Tuning a minibinder against an archaeal CBS domain protein

The target is a CBS domain-containing protein from Archaea.

Target sequence: MSDVMAVDVMIPCERVVRIGPEDHIAKARLVMSRNNVGGLPVTVGGRVIGFITLRDITLSPAPPGFKVREIMSREVICREKDTPVREIADLMVETGIQRIPIVDEGDLVGLVTQSSVIKAARDVL

Starting binder: SSSSERFVPRILDLMIQFLRNKMNDGSGNNDSIKKLIKAVEAAKKSGSPEDDFEEIFPELDKILDD

Here is the predicted structure of the unmutated complex.
Amino acid sequence: MSDVMAVDVMIPCERVVRIGPEDHIAKARLVMSRNNVGGLPVTVGGRVIGFITLRDITLSPAPPGFKVREIMSREVICREKDTPVREIADLMVETGIQRIPIVDEGDLVGLVTQSSVIKAARDVL
Amino acid sequence: SSSSERFVPRILDLMIQFLRNKMNDGSGNNDSIKKLIKAVEAAKKSGSPEDDFEEIFPELDKILDD
């Protein structure tokens, strides 16, 4: 029986690339490109307040000088560190979400990606 | 049934979803990604998908991030 949980596979908080709500969307795009990621948790003081993706930027008519808070998703699907990885996999397959912030009472503690789950599955397969 | 029986098909679906997202991004080698999608799809039809993973994971690791 595998007890693999989000905390076991997540990118820990100190390695999670993130952005602030008052940053410009041009910066968010640059950060995504430089780190080869398609989305960023939006944080204030370590708290997750939104999520912004390259798709959000691409589909928005907003100029690059607009703020992240103006186009970010405010309803962020998050999970906790004791969430079973198989539940996260189900969620990703069912919803198409690629990145799930792991939070403790709203504070970012990690990030689980599709790659995180696939890598973890290697030991089971 | 065991949880690994449900988990393996779910992981294969996740792999296909991930690879299609990478191909739609236009980032990377689409021929390599298409070949890998076909390998994962074949593993889904296999009675022993675990045997197909030895061929799949080395190529998949080149694409996985973080």
């Amino acid at each position: 029986m595998s007890d693999v949980m989000a905390v076991d596979v997540m990118i820990p908080c100190e390695r999670v690339v993130r952005i602030g709500p008052e940053d410009h969307i041009a910066k968010a795009r640059l950060v995504m490109s430089r780190n080869n990621v398609g989305g960023l948790p939006v944080t204030v003081g370590g708290r997750v307040i939104g999520f912004i993706t390259l798709r959000d930027i691409t589909l928005s008519p907003a100029p690059p000088g607009f703020k992240v808070r103006e186009i970010m998703s405010r309803e962020v699907i998050c999970r906790e560190k004791d969430t079973p990885v198989r539940e996260i996999a189900d969620l990703m397959v069912e919803t198409g979400i690629q990145r799930i912030p792991i939070v403790d009472e709203g504070d970012l503690v990690g990030l689980v990606t599709q790659s995180s789950v696939i890598k973890a599955a290697r030991d089971v397969l | 049934s065991s949880s690994s029986e449900r988990f393996v098909p779910r992981i294969l679906d996740l792999m296909i979803q991930f690879l299609r997202n990478k191909m739609n991004d236009g980032s990377g080698n689409n021929d390599s990604i298409k070949k890998l999608i076909k390998a994962v799809e074949a593993a889904k039809k296999s009675g022993s998908p675990e045997d197909d993973f030895e061929e799949i994971f080395p190529e998949l690791d080149k694409i996985l991030d973080d």

All structures and binding effects described here are computed predictions, not laboratory measurements.

The first candidate carries F7R+Q17Y+N21D+L64F and is predicted to impair binding relative to the starting binder, which remains the template, meaning the best design so far. The binder's F7 rests against target R86 and A121, whereas arginine reaches for the backbone of target V124. Y17 loses the hydrogen bond to target Q114, although D21 supplies another, and F64 trades target K119 for Q114. The whole binder shifts, so the new polar contacts may not make up for disturbed packing.

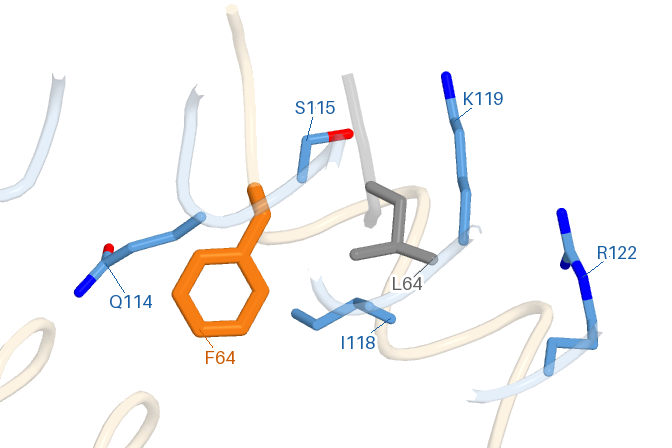
L64F beside target Q114, S115, I118 and K119, with the old side chain in gray, the new one in orange and target residues in blue. Only one of the repeated predictions is pictured each time, with dashes for its possible hydrogen bonds; the discussion ignores those that don't recur across predictions.

With R10H+N21H+L64Q+D66L, predicted binding is greatly impaired. Histidine at binder position 10 reduces a salt bridge with target D90 to a hydrogen bond and gives up target A89 and V93. Polar Q64 leaves the leucine's patch on target S115, I118 and K119, while L66 cannot pair with the charge of K119. H21 gains contact with target Q98, apparently small compensation.

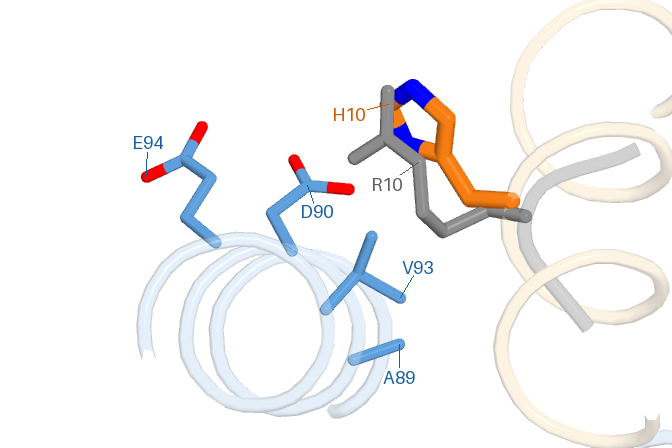
R10H with target A89, D90, V93 and E94.

V8D+Q17I+F53M+L60A is expected to impair binding severely. The binder's Q17 hydrogen bonds to target Q114 and the backbone of V93, which an isoleucine side chain cannot do, and I17 simply leans on V93. A60 no longer reaches target I118, and M53 only grazes target L125. Losing hydrogen bonds and hydrophobic contact together is a plausible cause.

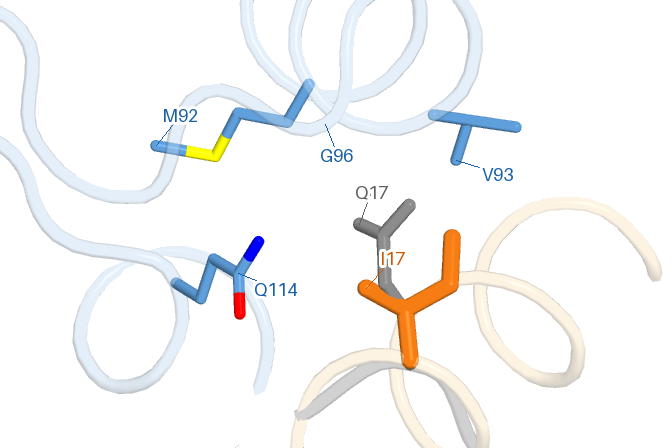
Q17I among target M92, V93, G96 and Q114.

The candidate R10F+F57E+D61F+L64I impairs modelled binding. Two salt bridges disappear, binder R10 with target D90 and binder D61 with target R122. Both new rings find partners, F10 around target V85 and A89 and F61 on target I118 and R122, but the binder moves and its F7 loses target R86 and A121. E57 hardly engages target R122 despite the opposite charge. Extra hydrophobic surface seems a poor trade for the original arrangement.

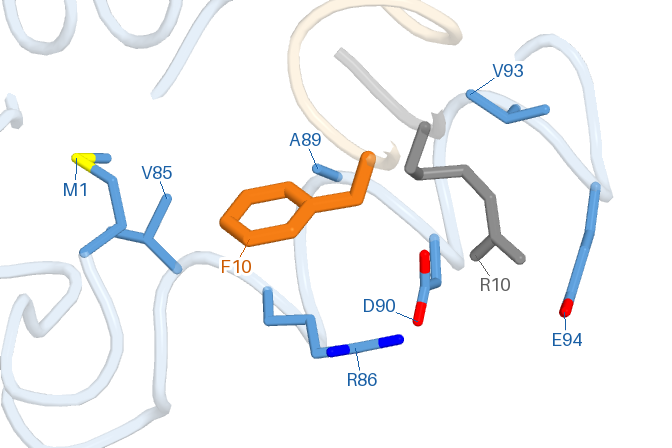
R10F near target M1, V85, R86, A89 and D90.

For R6L+F53E+F57I+L60F, the prediction is a large impairment. The contacts do not explain it: binder positions 53, 57 and 60 still meet target L125, R122 and I118 respectively, and position 6 stays clear of the target. A charged glutamate against a leucine may be unfavorable, or the reshaped side chains may fit less well within the binder.

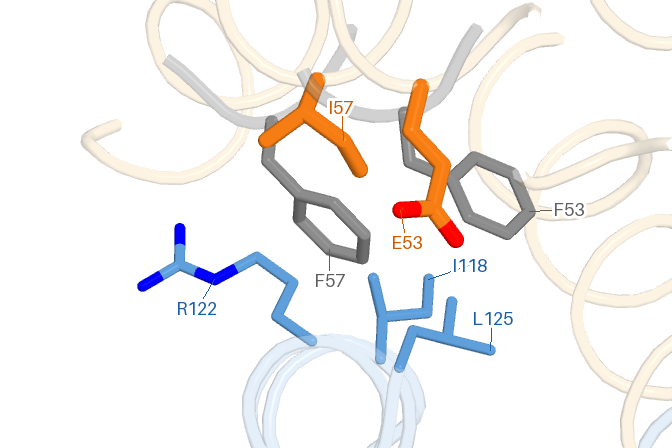
F57I and F53E facing target I118, R122 and L125.

F53M+D66E leaves predicted binding about the same, and the template is kept. Methionine preserves the hydrophobic contact with target L125, while glutamate keeps the salt bridge to target K119 and also touches target I11. Both mutations conserve the local chemistry. This suggests that F53M alone does not account for the earlier loss with V8D+Q17I+F53M+L60A.

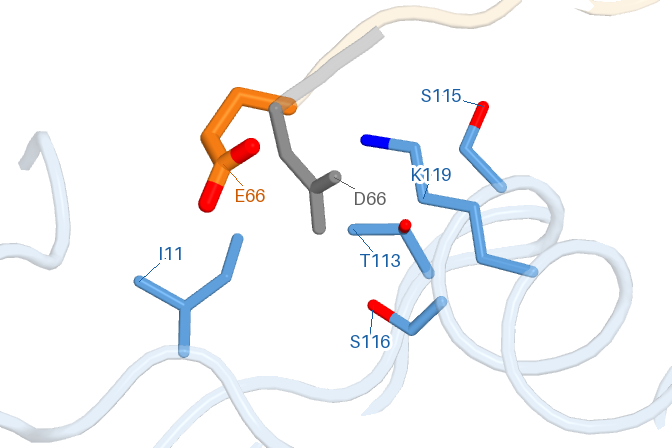
D66E with target I11, S115 and K119.

The pair F18Y+L60W is predicted to impair binding strongly. The binder's F18 lies against target Q114 and I118, but tyrosine only brushes Q114. W60 covers target S115 and I118, while binder L64 loses I118 and binder D61 loses its salt bridge to target R122. The bulky tryptophan may crowd its neighbors, although this candidate cannot separate the two mutations.

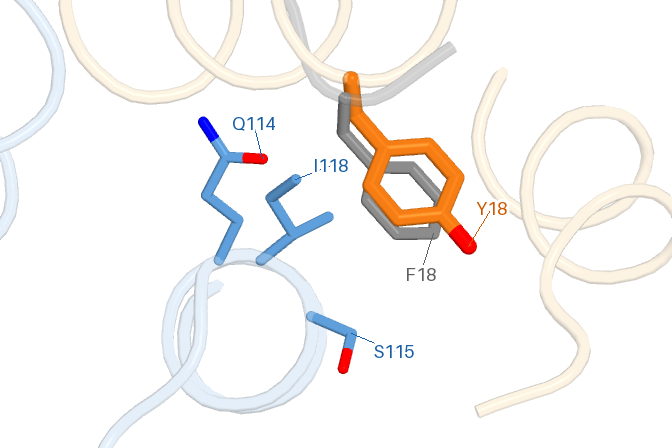
F18Y next to target Q114, S115 and I118.

R6L+R10F+L14I+L60F impairs computed binding. F10 settles on target V85, R86 and A89, again at the cost of the D90 salt bridge. The binder's L14 sits in a largely hydrophobic patch of target M92, V93, Q114, V117 and I118. Isoleucine, which branches closer to the backbone, gains A89 but lets go of V93 and V117, hinting that shape matters here as well as hydrophobicity.

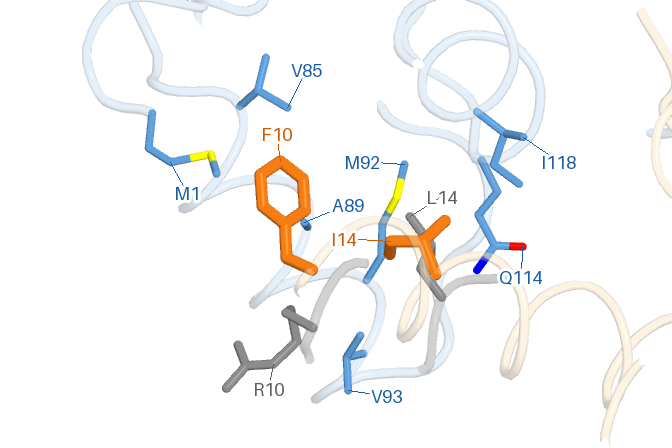
L14I and R10F against target V85, A89, M92, V93, Q114 and I118.

With L14V+F18W+N21M+L64Y, binding is expected to be heavily impaired. The smaller V14 loses target V93 and I118, and Y64 finds no lasting contact where leucine had a place. The binder's D65 also loses its backbone hydrogen bond to target S115. W18 spreads across target Q114, S115 and I118, and M21 meets target Q98, but these additions apparently cannot replace the two leucines.

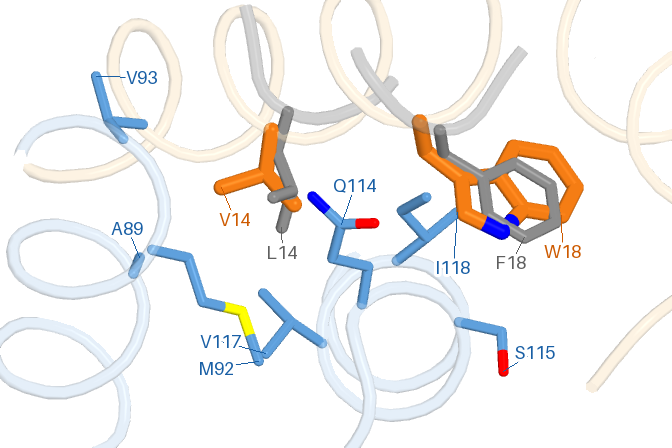
L14V and F18W with target M92, V93, Q114, S115, V117 and I118.

R10E+F18Q+L60R+L64F sharply impairs predicted binding. The binder cannot be placed reliably, so only the old contacts offer clues. E10 would put a negative charge near target D90, where arginine formed a salt bridge. Q18 and R60 would bring polar groups to target I118 in place of hydrophobic ones.

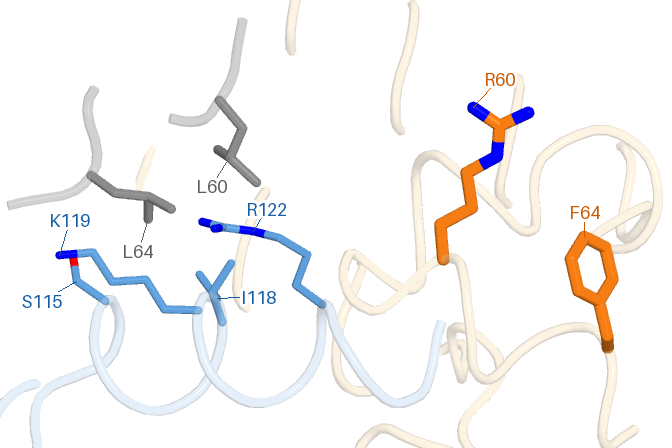
L64F and L60R, overlaid on the template's pose, near target S115, I118, K119 and R122.

The candidate E54F+E55I is predicted to improve binding and becomes the template. Neither glutamate, both on the binder's third helix, has a lasting target contact. F54 now lies against target R122 and L125, while binder F53 gains target A121 and R122 and binder F57 gains target I118. This aromatic cluster probably suits the leucine and the long arginine side chain well enough to outweigh the lost salt bridge from binder D61 to R122. I55 stays off the target, though an indirect contribution is possible.

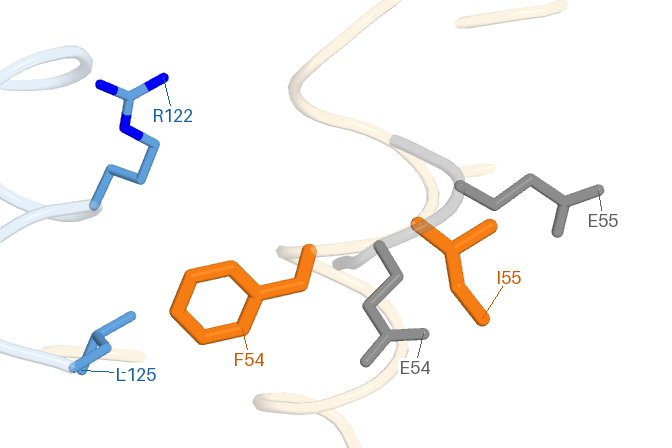
E54F and E55I with target R122 and L125.

On this template, S3D+F7L+F18D+D65E is expected to impair binding greatly, and no dependable complex emerges. The binder's F7 had been touching target R86, A121 and V124, and its D65 had been hydrogen bonding to target S115. Both could be disturbed, and D18 would replace a ring with a charge beside hydrophobic target I118.

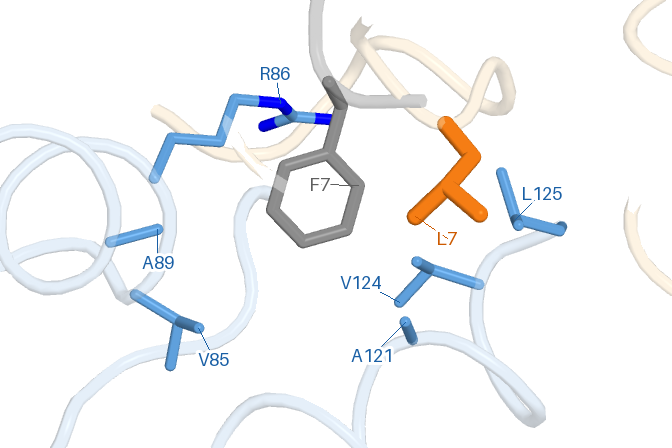
F7L, overlaid on the template's pose, among target R86, A121, V124 and L125.

S4A+F7L+V8E+F53Q brings a large predicted impairment. The binder's V8 and F53 both touch target L125, and their polar replacements lose steady contact with the target. L7 keeps target A121 and reaches L125, but the binder shifts, its F54 leaves target R122 and L125, and its F57 leaves target I118. The aromatic cluster appears to depend on its hydrophobic surroundings.

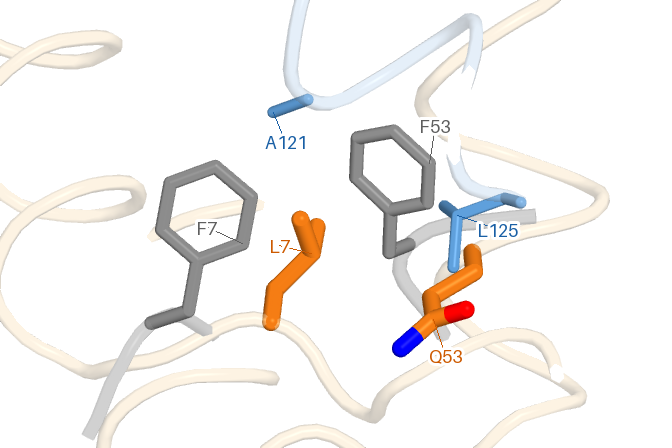
F7L and F53Q by target A121 and L125, with the template superimposed on the new pose.

With V8M+M15R, modelled binding is severely impaired, and the binder's position becomes too uncertain to read contacts from. In the template, binder V8 touches target L125 and binder M15 touches target I118. Arginine would bring a charge into the hydrophobic group around I118, a likely problem, although the longer M8 could also be responsible.

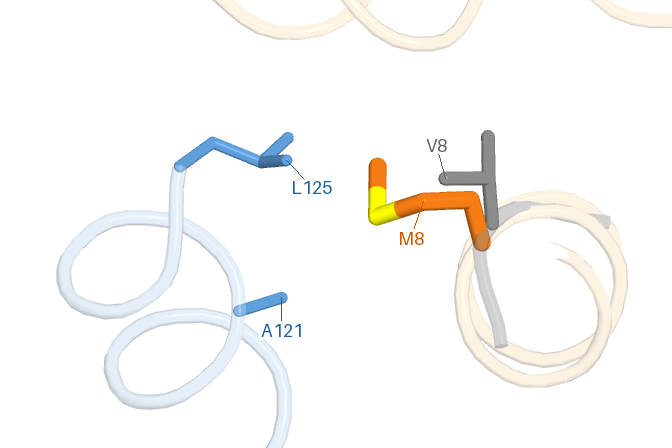
V8M beside target A121 and L125.

F7P+F53I is predicted to impair binding. P7 retains only a glancing contact with target R86, and proline may also distort the binder's first helix. I53 keeps target L125 but loses A121 and R122, and the neighboring binder F54 comes away too. The salt bridge from binder D61 to target R122 returns without rescuing the candidate, which suggests that broad coverage by the rings matters more.

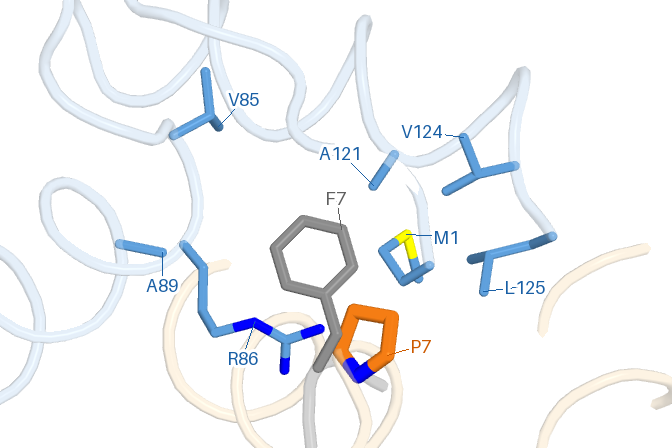
F7P near target R86, A121, V124 and L125.

The candidate S4E+F18Y+E50K+D66N improves predicted binding and becomes the template. The binder's E4 and K50 both settle against target L125, presumably through the carbon portions of their side chains. N66 exchanges the salt bridge with target K119 for hydrogen bonds to the backbone of target N35 and N36. Binder D65 also gains target N36, and binder D25 forms a salt bridge with target R55. Y18 makes lighter contact than phenylalanine did, so it may merely be tolerated. No single mutation can take the credit.

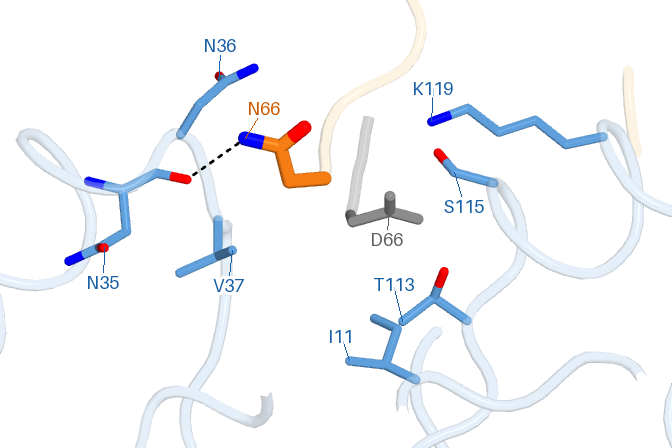
D66N with target I11, N35, N36 and K119.

The best design overall is this template, which combines E54F+E55I with S4E+F18Y+E50K+D66N. It is predicted to bind better than the start, with a confidently modelled interface.

Final binder: SSSEERFVPRILDLMIQYLRNKMNDGSGNNDSIKKLIKAVEAAKKSGSPKDDFFIIFPELDKILDN

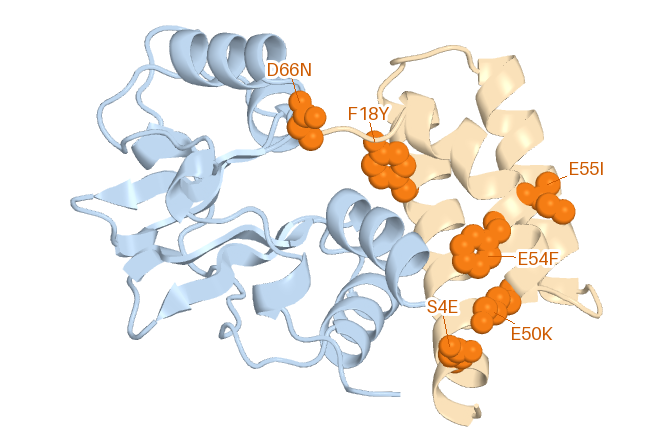
The final complex, with the target in pale blue, the binder in pale orange and side chains that differ from the start as orange spheres.

The predictions favor a binder that covers the target's hydrophobic surface from M92 and V93 across V117, I118 and A121 to L125. On the binder's first helix, that means phenylalanine at 7, leucine at 14 and nonpolar side chains at 8, 11 and 15. On its third helix, phenylalanines at 53, 54 and 57 suit the stretch around target R122 and L125, followed by a leucine at 64 against target S115, I118 and K119.

Polar contacts frame this core. The favored designs keep binder R10 paired with target D90, binder Q17 hydrogen bonded to target V93 and Q114, and binder D65 hydrogen bonded to target S115. The salt bridges from binder positions 61 and 66 appear expendable when other contacts replace them.

Because mutations always come in groups, the warnings are inferences. The predictions disfavor charges at binder positions 15, 18 or 60 near target I118, acidic or polar replacements at 8 and 53, and removal of the ring at 7. Every candidate that replaces binder R10, L14, L60 or L64 fares worse, even with another hydrophobic residue in a leucine's place, so this target seems to reward a close fit over added bulk.